Q: The target is 5-formyltetrahydrofolate cyclo-ligase from Paracoccaceae: MAGEVAPDYFDPLAVDEAAARDAARWRKAERARLLAEREVLTNAQRADMDAAVAVHLDRVLKDRFGGAEGMVVAAYWPIRAEVDLRDWMARQASHGIRVALPVVTAPDAPLVFRPWSPDAPMRAGRWNIPEPATDQVLAPQIVLAPLVGWDRARFRMGYGGGFYDRTLASMTPRPYAIGIGLAAAGLRTIYPQPHDVALDLIVTEKGTA
The starting minibinder is: GLTKEQYDALEEWIMLGVIALRRGAANKKEVREMLLEFFTVEDAQMVLEDNKPYMTPEDYENMKEVLRL

Predicted starting complex, target first:
Amino acid sequence: MAGEVAPDYFDPLAVDEAAARDAARWRKAERARLLAEREVLTNAQRADMDAAVAVHLDRVLKDRFGGAEGMVVAAYWPIRAEVDLRDWMARQASHGIRVALPVVTAPDAPLVFRPWSPDAPMRAGRWNIPEPATDQVLAPQIVLAPLVGWDRARFRMGYGGGFYDRTLASMTPRPYAIGIGLAAAGLRTIYPQPHDVALDLIVTEKGTA
Amino acid sequence: GLTKEQYDALEEWIMLGVIALRRGAANKKEVREMLLEFFTVEDAQMVLEDNKPYMTPEDYENMKEVLRL
Repeated sequence: MAGEVAPDYFDPLAVDEAAARDAARWRKAERARLLAEREVLTNAQRADMDAAVAVHLDRVLKDRFGGAEGMVVAAYWPIRAEVDLRDWMARQASHGIRVALPVVTAPDAPLVFRPWSPDAPMRAGRWNIPEPATDQVLAPQIVLAPLVGWDRARFRMGYGGGFYDRTLASMTPRPYAIGIGLAAAGLRTIYPQPHDVALDLIVTEKGTA
Repeated sequence: GLTKEQYDALEEWIMLGVIALRRGAANKKEVREMLLEFFTVEDAQMVLEDNKPYMTPEDYENMKEVLRL
């Protein structure tokens, strides 16, 4: 070794930097793999998983929140193989829950949540994702965050932009955050970064974690 | 140059564009407009190239066409 440099064999910064690069490459590769696996599920498999997740979410709201009547629950509009909770959202709205959907205002800004109901006027939002056609903003008490991957410490791997991490970090009081994903997308670790926000619960088609 | 937050957001923006193209929810012109509202072609190209190893060849080529590269 050059000059018996003590830093380069046990230098925490060198090890941390190399580990950080390896973790970043690994996270990109795992994200790509998990998205590809999700995209090949059949419509029947998706429908079964959607229904199972909805059952588990009903149980969580009942057991932890007394049914959550009068509370604001931020859901999401499913894009590309995400668990489709739209029937569930309509049921919650009919049961006195205030459902909200996220709206992106800028790439590096927190999400804003707009009220939604089955009859709400909608417009094409970014990426032609439907969003409520209202300027009204709600502060959710419960946030459902779609997952690409998740780990045993309840850290979320999303599409990489950090919208939910940024949003949860900005909210006071912090909402109860539930990640929605697939059991098969559970990993030992996603190598969370210093500013990542752990979720309070993970819900999959197989139950809670 | 991009901050880390902008870089990460652009990665997500590119992935959302890929998803929109695959689903027919948007065409290449629309995806281009959505990307370039906040980002330059140069920054989008840089991030696209960084992500090439994690994309199918078809997705990569479609995004090159979106950026007119």

A: All structures and outcomes here come from computed predictions of the interface, not from measurements.

Q: Is the binder mutation W13I predicted to be good or bad for binding?

A: Bad. In helix 1, W13 rests against the target's V104, P107, R126, W127 and F163. With isoleucine, the binder cannot be placed confidently. The smaller side chain probably cannot span the surface that the broad ring covers.

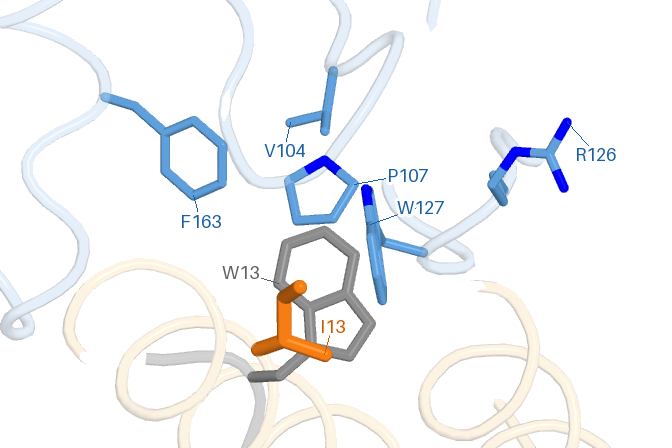
W13I beside target V104, P107, R126, W127 and F163, with the old side chain gray, the new one orange and target residues blue. Here and below, any dashes link polar atoms that lie close in one sampled model; the text follows the consensus of the predictions, so the two can differ.

Q: Should F38M count as a predicted gain in binding?

A: No, as a loss. F38, in helix 2, lies against target A106, P107 and R126. The methionine variant has no reliable docked position, which suggests that a flexible chain is a poor substitute for the flat ring.

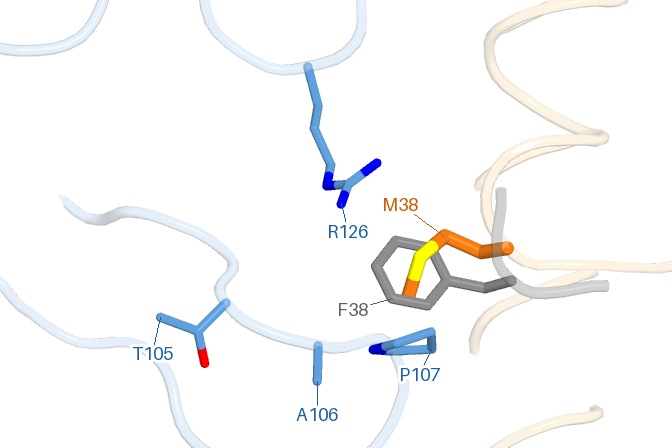
F38M with target T105, A106, P107 and R126.

Q: Is R22K expected to hold the target as well as before?

A: Yes, about as well. R22, in helix 1, sits near another positive charge, target R80. Lysine makes no lasting contact, so any relief from repulsion seems to count for little. Arginine stays.

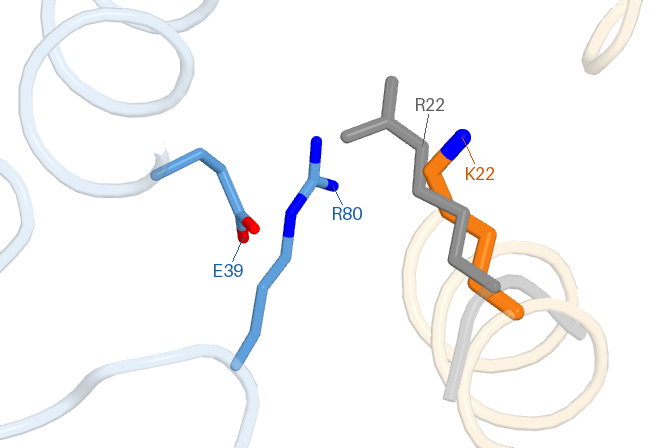
R22K near target E39 and R80.

Q: Is N51F predicted to improve on the running best?

A: No, it is a step backward. N51, in helix 3, only grazes target K28. With phenylalanine the binder's placement is uncertain, so the contacts cannot explain the loss.

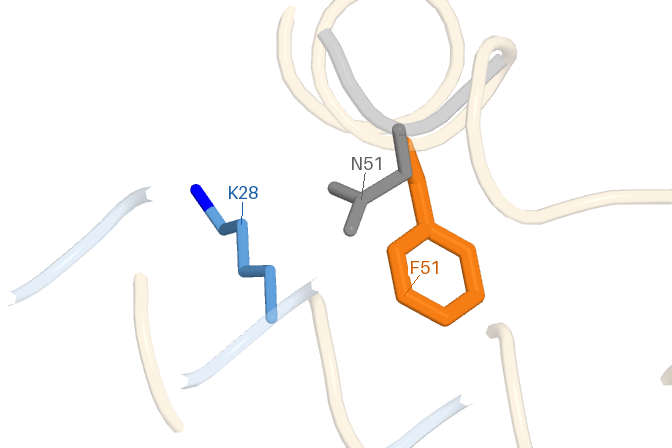
N51F beside target K28.

Q: Good or bad for modelled binding: I19M?

A: Neither. I19, in helix 1, touches target R80 and Y159, while methionine touches I79 and Y159. Trading one neighbor for another appears to be an even exchange, and isoleucine stays.

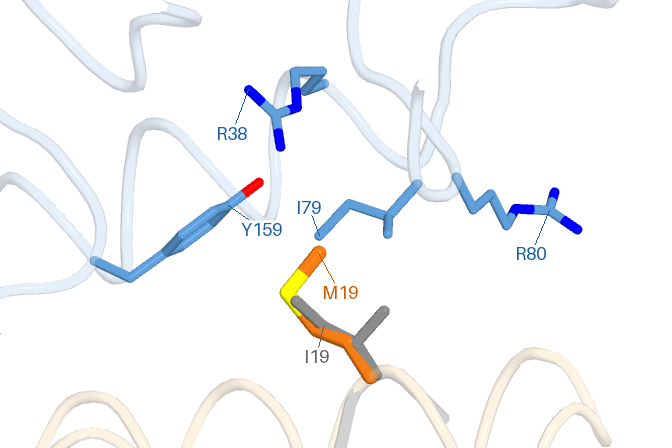
I19M among target R38, I79, R80 and Y159.

Q: Does E12L gain binding in the predictions?

A: No, it is neutral and is not kept. E12, in helix 1, meets target Y159, G161 and F163 and hydrogen-bonds to the G161 backbone. Leucine keeps the packing without the bond, and binder I19 loses target Y159. That hydrogen bond looks dispensable.

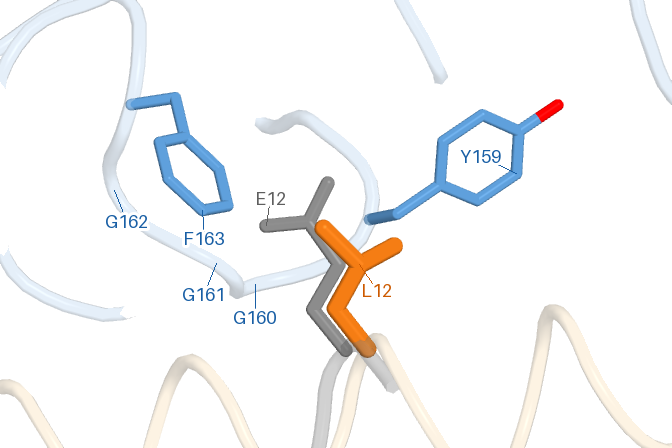
E12L against the target stretch from Y159 to F163.

Q: Is E12Q expected to hold on as well as the running best?

A: Yes, and even better, so it is carried forward. Glutamine lies against target G160, G161 and F163, giving up Y159 and the backbone bond. Binder W13 gains target A106, binder I19 trades target Y159 for I79, and binder M15 loses target L35. The benefit may come from this resettling, though no single contact explains it.

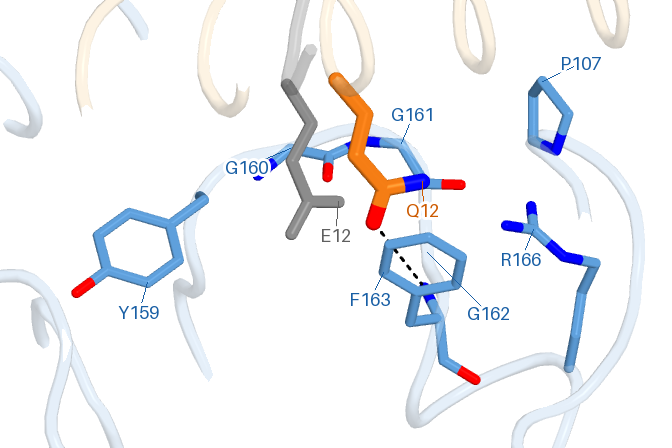
E12Q with target P107, Y159 through F163, and R166.

Q: Is M34W a predicted improvement?

A: No, a large step backward. M34, in helix 2, leans on target W127. Tryptophan keeps that contact and adds target N128, but binder V31 loses target W127 and binder W13 loses target A106. Binder Q12 shifts from target G160 to Y159, and binder M15 regains target L35. The bulky ring plausibly disturbs the surrounding fit.

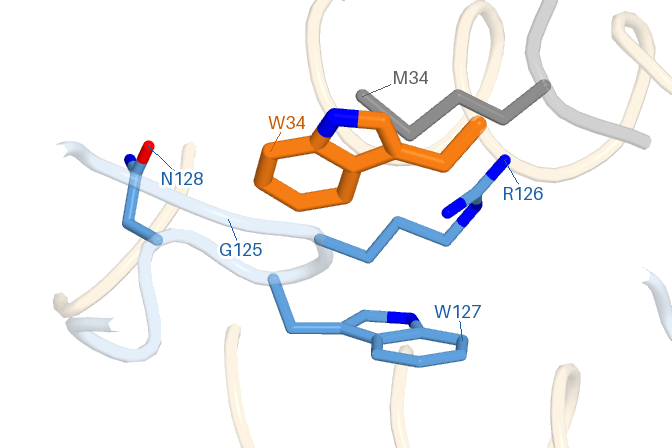
M34W beside target G125, R126, W127 and N128.

Q: Is R23K good or bad for computed binding?

A: Bad. R23, in helix 1, lies against target I79, whereas lysine lies against target R80. Binder Q12 again swaps target G160 for Y159, and binder W13 loses target A106. Positive charge alone is apparently not enough here.

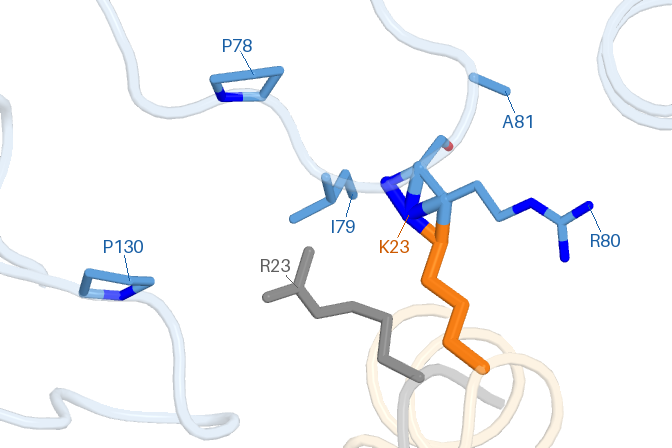
R23K near target I79, R80 and P130.

Q: Should M34E be considered a predicted gain-of-binding variant?

A: Yes, and it joins E12Q in the running best. Glutamate keeps methionine's contact with target W127 and adds a salt bridge to target R126. A slender, negative side chain probably suits this spot because it can lie along the ring while pairing with the neighboring charge.

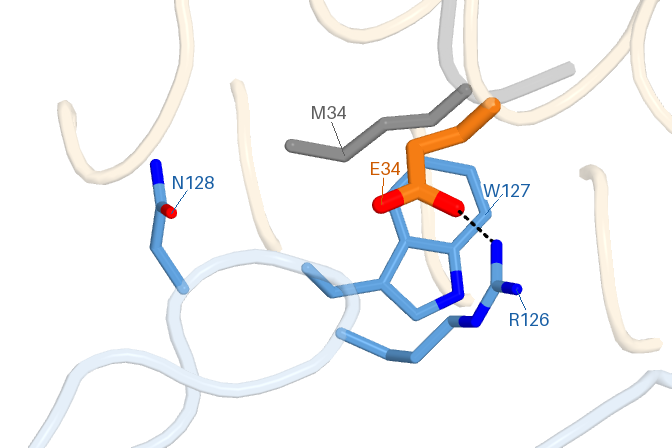
M34E with target R126, W127 and N128.

Q: Does the modelled Y54F variant hold on as well as before?

A: Yes, just as well. At this loop position, either ring rests on target K28 and A29, so the hydroxyl seems to add little. Tyrosine stays.

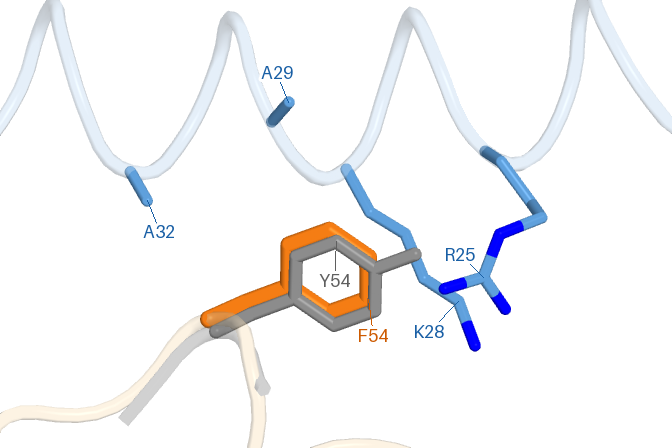
Y54F facing target R25, K28, A29 and A32.

Q: Is A26L predicted to beat the running best?

A: Yes, it is an improvement, and it is kept. A26, in a binder loop, only brushes target N128. Leucine reaches both W127 and N128 on the target, probably burying more surface around that tryptophan.

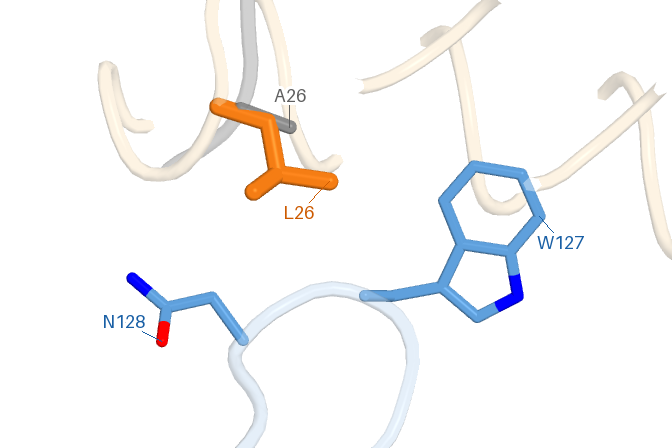
A26L beside target W127 and N128.

Q: Good or bad for predicted binding: the reversal Q12E?

A: Neither, so glutamine stays. Both residues touch target G161 and F163, and glutamate recovers Y159 and the G161 backbone bond. Glutamine's earlier advantage may depend on the rest of the binder, since it does not show with E34 and L26 present.

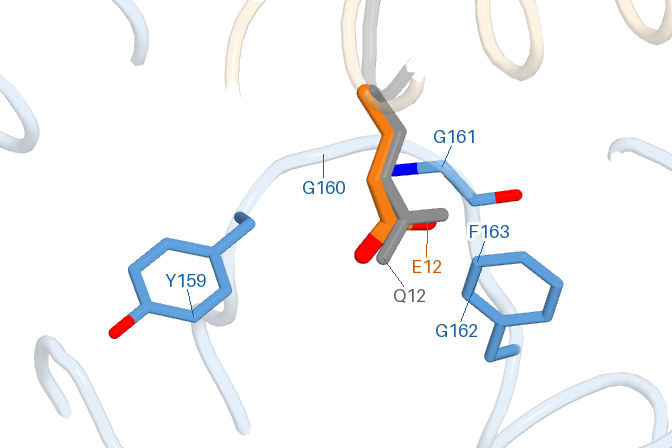
Q12E against target residues Y159 through F163.

Q: Is R23I expected to keep the same hold on the target?

A: No, it holds on less well. Arginine's contact with target I79 disappears, and isoleucine finds no steady partner. Lysine also loses I79, which suggests that arginine's reach to that residue matters.

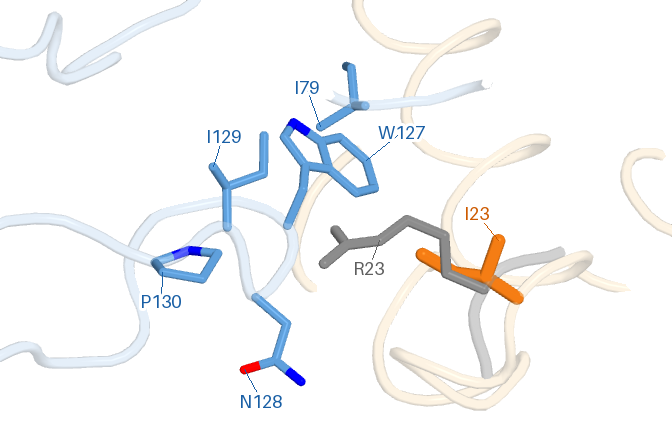
R23I with target I79 and W127 through P130.

Q: Does L21Y improve on the running best in the predictions?

A: No, it is roughly equal, and leucine stays. Neither side chain at this helix 1 position touches the target consistently. Binder A20 picks up target W127, without evident benefit.

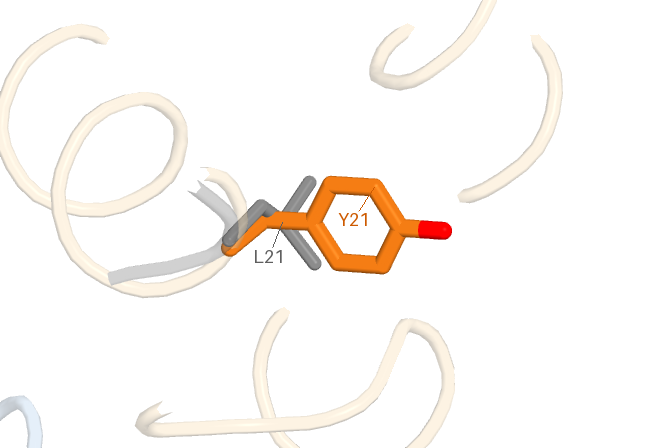
L21Y, with no target residue close enough to be drawn.

Q: Which design is best overall?

A: The one carrying E12Q, A26L and M34E, which has a confidently modelled interface and is predicted to bind far better than the start: GLTKEQYDALEQWIMLGVIALRRGALNKKEVREELLEFFTVEDAQMVLEDNKPYMTPEDYENMKEVLRL

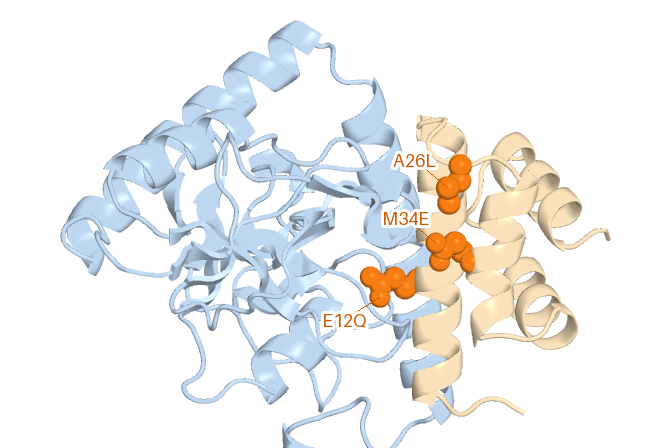
The final complex, with the target pale blue, the binder pale orange and side chains that differ from the start as orange spheres.

Q: What does this target want from a binder?

A: The predictions favor aromatic rings at binder positions 13 and 38, against the target surface around P107 and R126. They also favor surrounding target W127 with nonpolar side chains, here binder W13, L16, L26, V31 and L35. Beside that cluster, glutamate suits position 34, joining binder E37 in pairing with target R126. Arginine is preferred at 23, where it reaches target I79.

Other binder positions look more tolerant. Position 12 accepts glutamate, leucine or glutamine against target G161 and F163, with glutamine ahead in one setting only. Position 19 accepts isoleucine or methionine, and 54 tyrosine or phenylalanine.

The predictions argue against trading the rings at 13 and 38 for smaller side chains, shortening R23, or placing bulky aromatics at 34 or 51.